# Side-chain swaps in a nanobody against a CRISPR-associated protein

The binder covers parts of two helices and their adjoining loops on a CRISPR-associated protein from Eubacteriaceae, a surface that mixes nonpolar, polar and charged groups. The binder is a 113-residue nanobody, numbered sequentially along its chain. All structures and effects on binding described here are computed, and none has been tested experimentally.

Target sequence: MSVFLNVSNHSSRQWSNKQRAEAEKYGKIVDIRFPPVPADISAEEVKKIAKRTFEVICQYDCSVVMLQGEFTLTYHLVNLLKQAGIRVVAACSDRQATEQVDEDGNSIKCSQFTFVQFREY

Starting design: QVQLVESGGGLVQPGRSLRLSCAASGYGSGFRYTAWYRQAPGKQRELVASIFRNGFTDYADSVKGRFTISRDNGKNTVYLQMNSLKPEDTAVYYCNVGSLQYWGQGTQVTVSS

Predicted complex (target, then binder):
């Protein structure tokens, strides 16, 4: 049974109903946390993390991988997944900034995100 | 039931070659992913080489240039050609088809004078 693999910092339980329903068209959703990427490690160390993460992903019979997280790891992991013929996507959302006034009369800015689609890398 | 049978291991001198085979049954037209792992005594199992249905291959740095993974069209058999063997290649070699539950019994490779 193929799965939809969520490799990100957010559990699929935190997704909107629309996003979960769209993912479920590809299979049952399985969450894998996006690996931590410490700011002080080298580019070569990031490549090693990407290779290890790719190996973990390959243990799943997945039809699609959603991948969102730290830029440099994401770049290497996308390249590996595409070379292996594994579909990899990102969640695309509209950002709507709103302005609200707090109890003290200060202006604050808020952002709302609405899932639109999964887009292939 | 998926069944994996590794074969081709043996005792060889450094610098020699061996060819391992992984025969899989219980799946239809083959696997998206097949890999060779190895485990030396007292060490954790490590990935050696992998091959995907589209032909993409990947190798551990320690074997790159010496080992070649391949598969036989239509037979669900994956091979590992191991050239220029070194004593540090001594291990039990296992194949896996992208499932943590499906490990073969392994085949012993010993590289020694």
């Amino acid at each position: 049974m193929s799965v939809f693999l969520n490799v990100s910092n957010h559990s699929s339980r935190q997704w909107s109903n629309k996003q979960r329903a769209e993912a479920e068209k590809y299979g049952k959703i399985v969450d894998i946390r996006f690996p931590p990427v410490p700011a002080d490690i080298s580019a070569e160390e990031v490549k090693k993390i990407a290779k290890r993460t790719f190996e973990v992903i390959c243990q799943y019979d997945c039809s699609v991988v959603m991948l969102q997280g730290e830029f440099t790891l994401t770049y290497h992991l996308v390249n590996l997944l595409k070379q292996a013929g594994i579909r990899v996507v990102a969640a695309c959302s509209d950002r709507q900034a709103t302005e609200q006034v707090d109890e003290d009369g200060n202006s604050i800015k808020c952002s709302q995100f609405t899932f639109v689609q999964f887009r292939e890398y | 039931q998926v069944q994996l049978v590794e074969s081709g291991g043996g005792l060889v001198q450094p610098g020699r070659s061996l060819r391992l085979s992984c025969a899989a049954s219980g799946y239809g037209s083959g696997f998206r992913y097949t890999a060779w792992y190895r485990q030396a005594p007292g060490k954790q199992r490590e990935l050696v080489a992998s091959i995907f249905r589209n032909g993409f291959t990947d190798y551990a740095d320690s074997v790159k240039g010496r080992f070649t993974i391949s598969r036989d069209n239509g037979k669900n058999t994956v091979y590992l050609q191991m050239n220029s063997l070194k004593p540090e290649d001594t291990a039990v070699y296992y194949c896996n088809v992208g499932s943590l539950q499906y490990w073969g019994q392994g085949t012993q490779v010993t590289v020694s004078s």

In the starting model, binder F52 and F56 in CDR2 lie against a patch formed by target F54, C58, Q83 and A84. Binder R32 and N54 form hydrogen bonds to the target backbone, and binder D58 pairs with target K51. Each mutant is made from the best design so far and compared with it.

## 1. N54Q+F56R

In the N54Q+F56R mutant, predicted recognition of the target is far poorer than in the starting design. Binder N54 originally hydrogen-bonds to the backbone of target Q83, while binder F56 rests against target F54, Q83 and A84. The mutant cannot be placed reliably. A longer amide may miss the backbone, and arginine may suit the largely nonpolar patch poorly, but the effects cannot be separated.

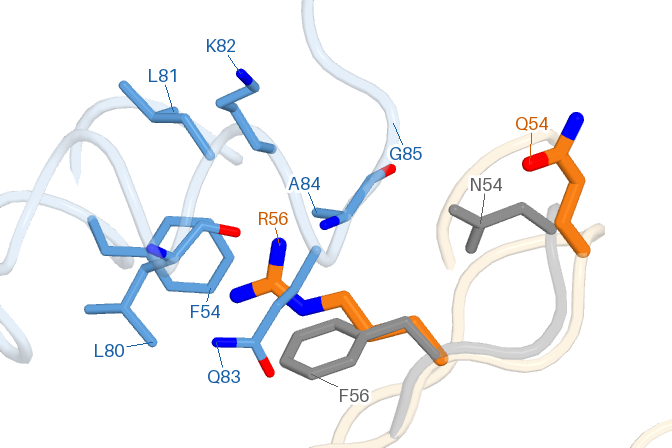
N54Q+F56R is overlaid on the earlier pose near target F54, Q83 and A84, with old side chains gray, new ones orange and target residues blue. Each close-up shows one of several predicted models, with close polar atoms joined by dashes; the discussion ignores those that don't recur across predictions.

## 2. F56H+G98Y

F56H+G98Y pushes predicted binding downward. Histidine puts a smaller, more polar ring in place of binder F56. In CDR3, tyrosine adds bulk where binder G98 only grazes target C58, Q59 and Y60. The resulting binding mode is uncertain, so weaker nonpolar contact and crowding both remain possible causes.

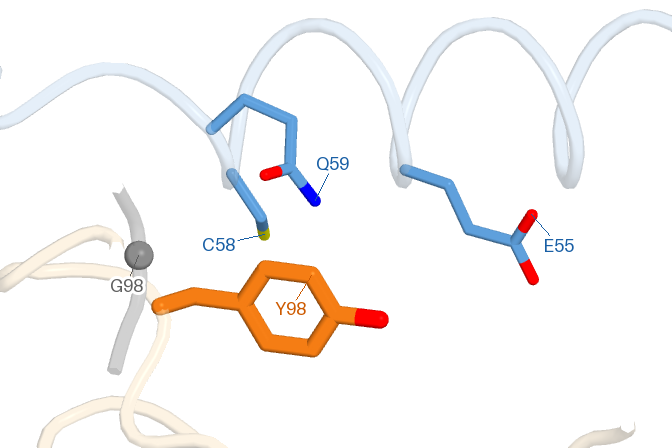
G98Y is shown beside target E55, C58 and Q59.

## 3. R32E+L100Y

Carrying R32E+L100Y, the binder is predicted to bind far worse than the starting design. Beforehand, binder R32 hydrogen-bonds to the backbone of target Y60, and binder L100 leans on target Q59. Afterward, no dependable arrangement emerges. Glutamate cannot donate a hydrogen bond as arginine does and brings negative charge near target D61, although the larger tyrosine could also contribute.

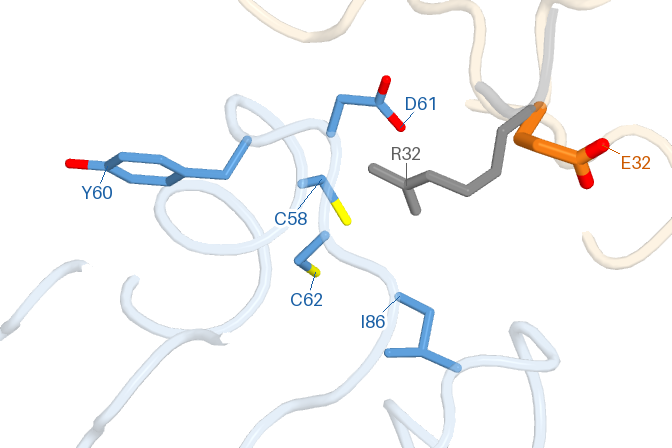
R32E is superimposed on the earlier pose near target Y60, D61 and C62.

## 4. Q101D

The swap modeled here is Q101D, and it appears to leave binding essentially unaffected. Neither glutamine nor aspartate at this CDR3 position makes lasting contact with the target, which probably explains why the added charge matters so little. The starting design is retained.

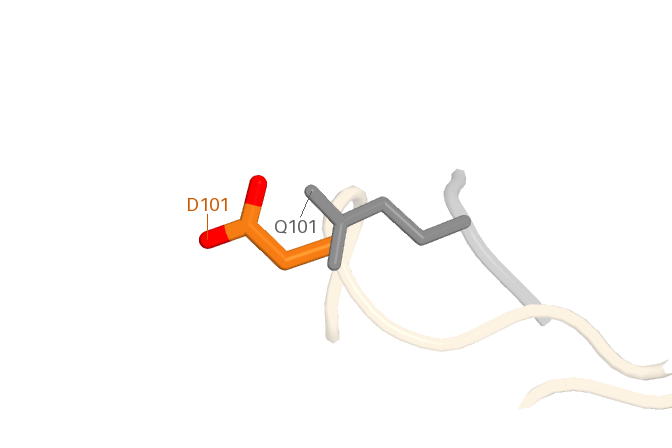
Q101D is shown with no target residue close enough to be drawn.

## 5. Y33L

One would expect the Y33L mutant to bind about as tightly as the starting design. Leucine in CDR1 sits against target C58 as tyrosine does, suggesting that this contact needs no aromatic ring. Elsewhere, binder D58 gains contact with target F54, while binder Y37 loses its hydrogen bond to target Q59. The swap is not adopted here.

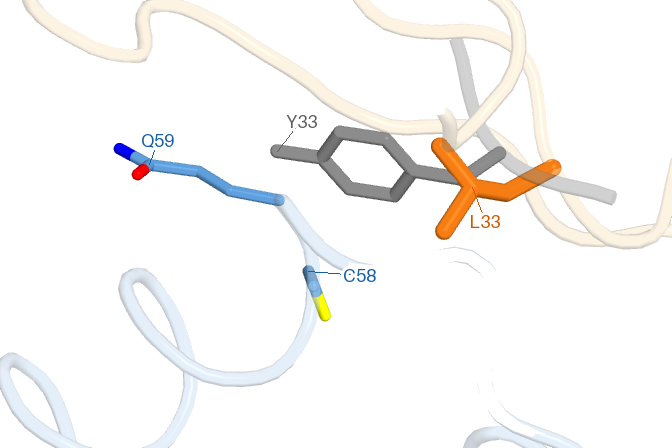
Y33L is shown next to target C58 and Q59.

## 6. R32Q+F56I

With R32Q+F56I, modeled recognition is far poorer than in the starting design. Glutamine lacks the reach and charge of the arginine that bonds to the backbone of target Y60. Isoleucine remains hydrophobic but offers no flat ring to target F54, Q83 and A84. Either change could matter, and the model gives no trustworthy new contacts.

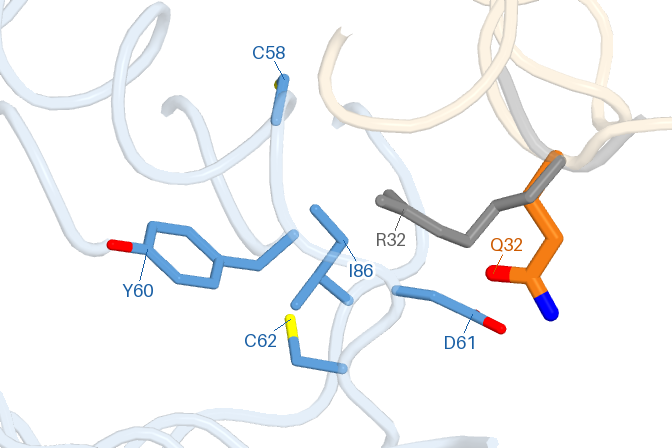
R32Q is laid onto the earlier pose beside target C58, Y60 and I86.

## 7. R32K+F52L

R32K+F52L drives predicted binding sharply downward. Lysine keeps the charge of binder R32, and leucine keeps the nonpolar character of binder F52, which contacts target F54, C58 and A84. Even so, the mutant has no well-defined position on the target. Shape may therefore matter at one or both sites: the planar guanidinium of arginine, or the phenyl ring.

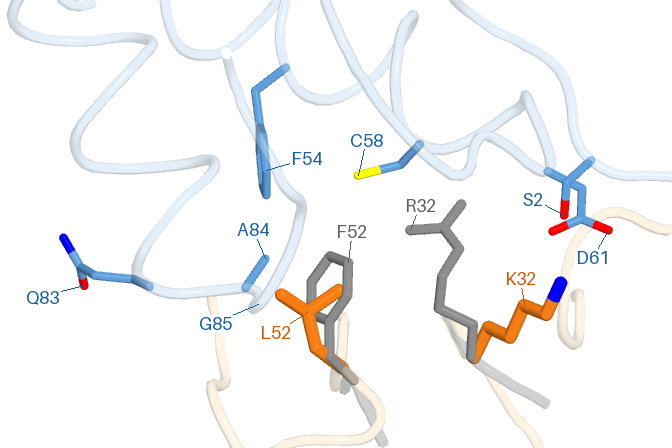
R32K+F52L is overlaid on the earlier pose near target F54, C58, D61 and A84.

## 8. D58Y

Carrying D58Y, the binder is predicted to bind far better than the starting design. The CDR2 aspartate forms a salt bridge with target K51, whereas tyrosine lies against target K51, F54, E55 and L80 and hydrogen-bonds to that same E55. Burying a ring across both helices plausibly yields more than a surface ion pair, which competes with water.

Binder Y33 also gains a hydrogen bond to the backbone of target C58. Binder Y37 loses its bond to target Q59, and binder F56 loses contact with target F54. The D58Y mutant becomes the best design so far.

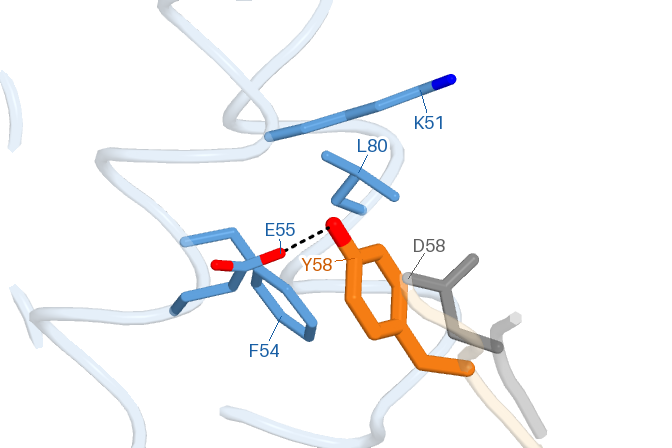
D58Y is shown among target K51, F54, E55 and L80.

## 9. F56N

When F56N is modeled, it appears to impair binding severely. In the best design so far, binder F56 covers target Q83 and A84; with asparagine, the complex is no longer reliably defined. This lone swap shows that the position matters, probably because a small polar amide cannot replace the ring's broad nonpolar face.

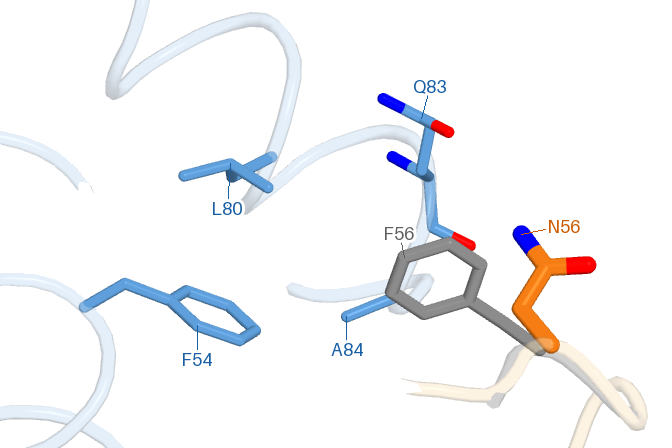
F56N is superimposed on the earlier pose near target F54, L80, Q83 and A84.

## 10. S99K

The S99K mutant is expected to bind about as tightly as the best design so far. Binder S99 in CDR3 only brushes target Q59, while lysine reaches target D61 to form a salt bridge. However, binder R32 loses a hydrogen bond that it makes to the backbone of target C58 in the D58Y design. Gain and loss may cancel, and serine stays.

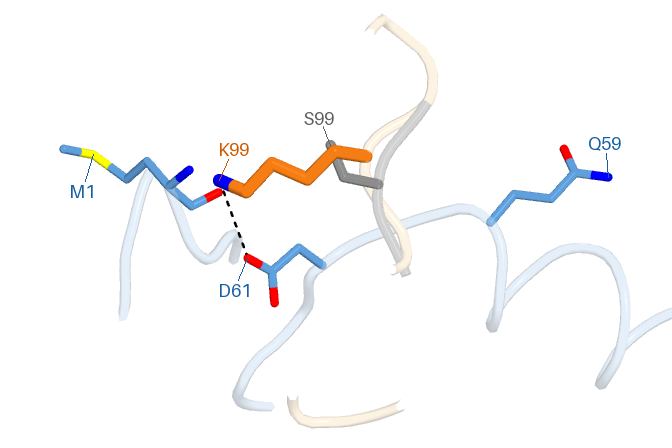
S99K is shown with target M1, Q59 and D61.

## 11. N54D

In the N54D mutant, computed recognition is far poorer than in the best design so far. Binder N54 hydrogen-bonds to the backbone of target Q83, near the end of a helix. Aspartate is nearly the same size but lacks the amide donor, and its charge may be repelled by backbone carbonyls. This remains an inference, since the mutant's placement is uncertain.

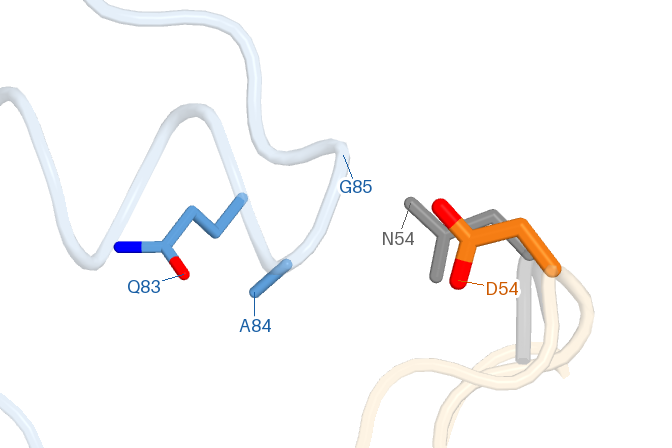
N54D is laid onto the earlier pose beside target Q83, A84 and G85.

## 12. F52H

F52H pushes predicted binding steeply downward. Binder F52 sits against target F54, C58 and A84, all of which have largely nonpolar side chains. Histidine keeps a ring but introduces nitrogens that probably find no hydrogen-bonding partners there. The model settles on no convincing complex.

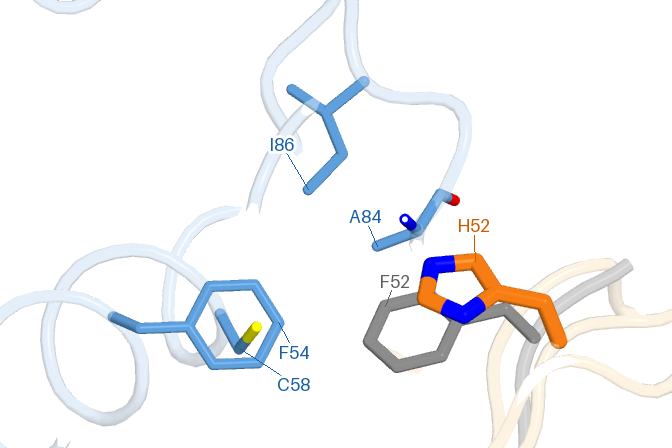
F52H is overlaid on the earlier pose among target F54, C58, A84 and I86.

## 13. S99R

Carrying S99R, the binder is predicted to bind much like the best design so far. Arginine replaces serine's glancing contact with target Q59 by a salt bridge to target D61. Binder R32 also pairs with that aspartate but loses its bond to the backbone of target C58. As with lysine, the new charge pairing brings no apparent net benefit, and the swap is set aside.

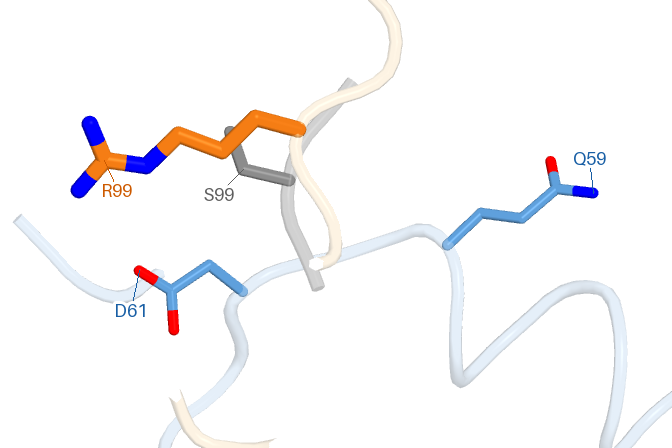
S99R is shown near target Q59 and D61.

## 14. Y33R+F52L

The modeled pair is Y33R+F52L, and it appears to weaken binding greatly. Binder Y33 touches target C58 and hydrogen-bonds to its backbone, while binder F52 meets the same cysteine along with target F54 and A84. The mutant's contacts cannot be established. Charge beside this nonpolar patch, loss of the phenyl ring, or both could be responsible.

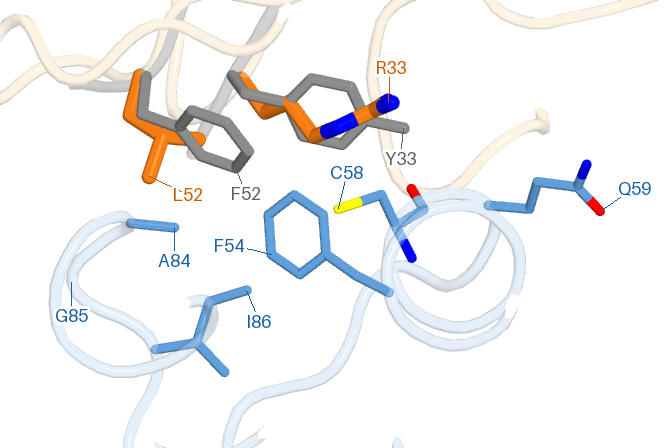
Y33R+F52L is superimposed on the earlier pose near target F54, C58, Q59 and A84.

## 15. F52Y

One would expect the F52Y mutant to bind far more weakly than the best design so far. Tyrosine keeps phenylalanine's contacts with target F54 and A84 but loses target C58. Binder R32 also loses its hydrogen bonds to the backbone of target C58 and Y60. The only addition is a hydroxyl, which suggests that the site is too snug or too nonpolar to accept it.

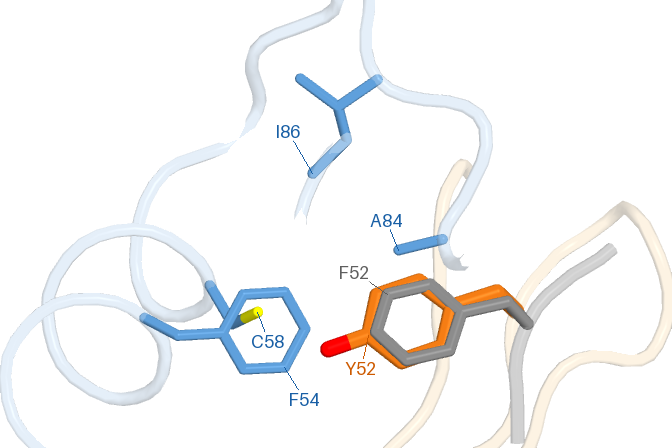
F52Y is shown among target F54, C58, A84 and I86.

## 16. Y58N

In the Y58N mutant, predicted recognition is poorer than in the best design so far. Asparagine only skims target K51 and F54, giving up tyrosine's broad contact and its hydrogen bond to target E55. Some starting contacts return, including binder Y37 with target Q59 and binder F56 with target F54, but binder R32 and Y33 lose their bonds to the backbone of target C58. The result supports the value of a large ring here.

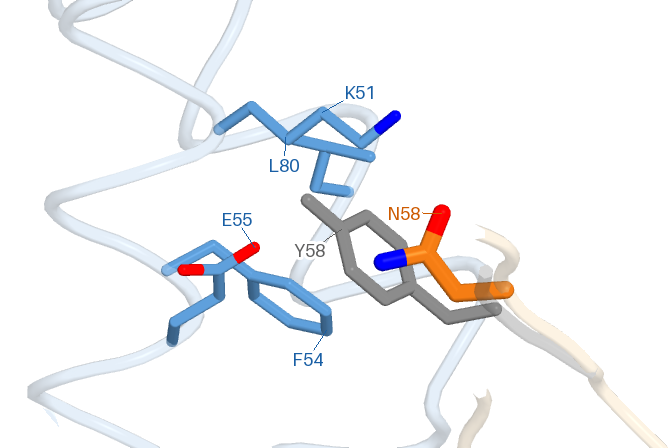
Y58N is shown beside target K51, F54, E55 and L80.

## 17. R32V+Y58R

R32V+Y58R sends computed binding far downward. Binder R32 bonds to the backbone of target C58 and Y60 and lies against target I86, and a valine side chain cannot form such bonds. Replacing binder Y58 with arginine removes the ring and places positive charge near target K51. Both are plausible penalties, but the mutant's orientation is unresolved and neither swap is isolated.

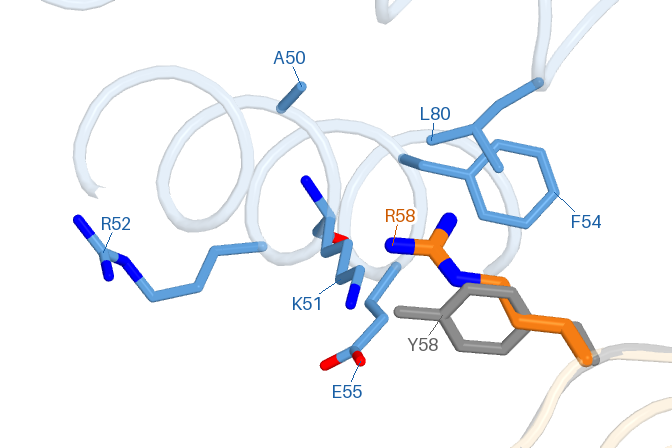
Y58R is laid onto the earlier pose near target K51, F54, E55 and L80.

## 18. G28I+Y33L

Carrying G28I+Y33L, the binder is predicted to bind better than the best design so far. Binder L33 keeps contact with target C58 but lacks tyrosine's hydrogen bond to its backbone. Binder position 28 makes no persistent target contact before or after. Meanwhile, binder S99 settles against target Y60 and hydrogen-bonds to its backbone.

The CDR1 swaps may subtly reposition the loops, but their own contacts do not explain the gain. Y33L alone is neutral in mutant 5, which lacks D58Y, so neither swap can take sole credit here. Both are carried forward.

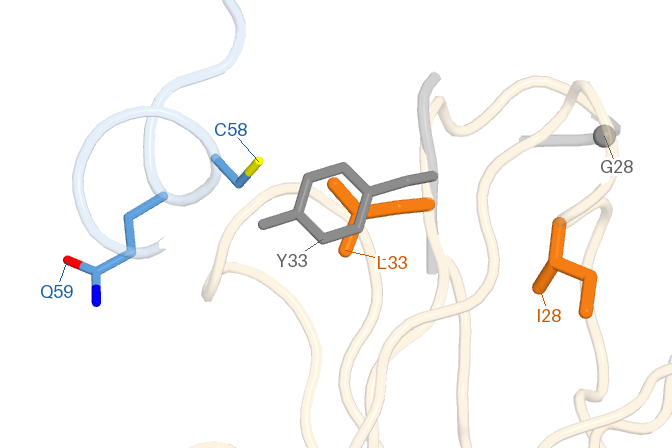
G28I+Y33L is shown with target C58 and Q59.

## 19. F52Y+S99D

Modeled on this new background, F52Y+S99D appears to impair binding severely. Tyrosine at binder position 52 again loses target C58. Binder D99 gives up serine's contacts with target Q59 and Y60, perhaps repelled by target D61, which now pairs with binder R32. F52Y alone is strongly unfavorable in mutant 15 and could account for the drop, leaving the contribution of S99D unknown. Neither swap is kept.

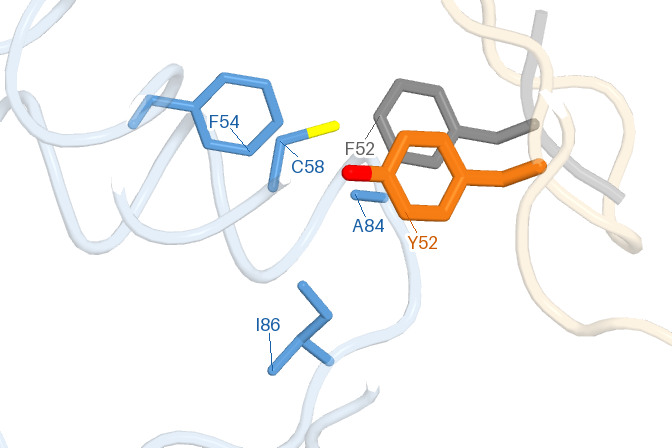
F52Y is shown next to target F54, C58, A84 and I86.

## The final design

The best design overall is G28I+Y33L+D58Y, which is predicted to bind far better than the starting design and has a confidently modeled interface.

Final sequence: QVQLVESGGGLVQPGRSLRLSCAASGYISGFRLTAWYRQAPGKQRELVASIFRNGFTYYADSVKGRFTISRDNGKNTVYLQMNSLKPEDTAVYYCNVGSLQYWGQGTQVTVSS

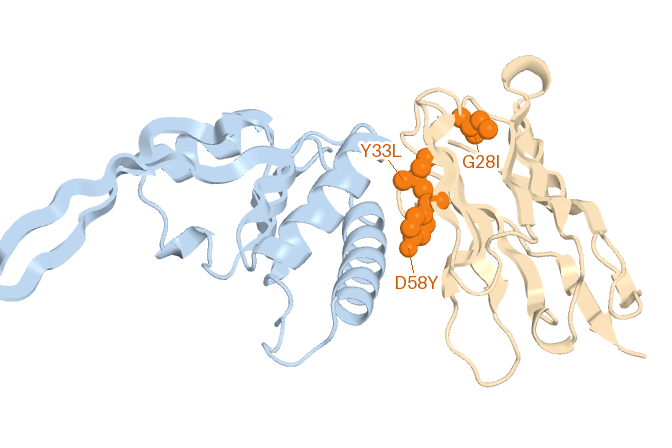
The whole final complex is shown with the target pale blue, the binder pale orange and the side chains of G28I+Y33L+D58Y as orange spheres.

## What this target wants from a binder

The predictions favor an aromatic CDR2 face across the two helices. Binder F52 covers target F54, C58 and A84, and binder F56 covers target Q83 and A84. Binder Y58 spans target K51, F54, E55 and L80 and hydrogen-bonds to the glutamate, faring better than aspartate or asparagine.

Around these rings, the models favor hydrogen bonds to the target backbone. In the final design, binder N54 bonds to target Q83, binder S99 to target Y60, and binder R32 to target C62. Every replacement of binder R32 fares far worse, though always alongside another swap. Leucine suffices at binder position 33, and its pairing with binder I28 is favored.

The predictions argue against histidine or tyrosine at binder position 52, aspartate at 54, and a small polar residue at 56 or 58. Adding a salt bridge to target D61 from binder position 99 brings no clear predicted gain. This surface appears to reward closely fitted rings and backbone hydrogen bonds more than additional charge pairs.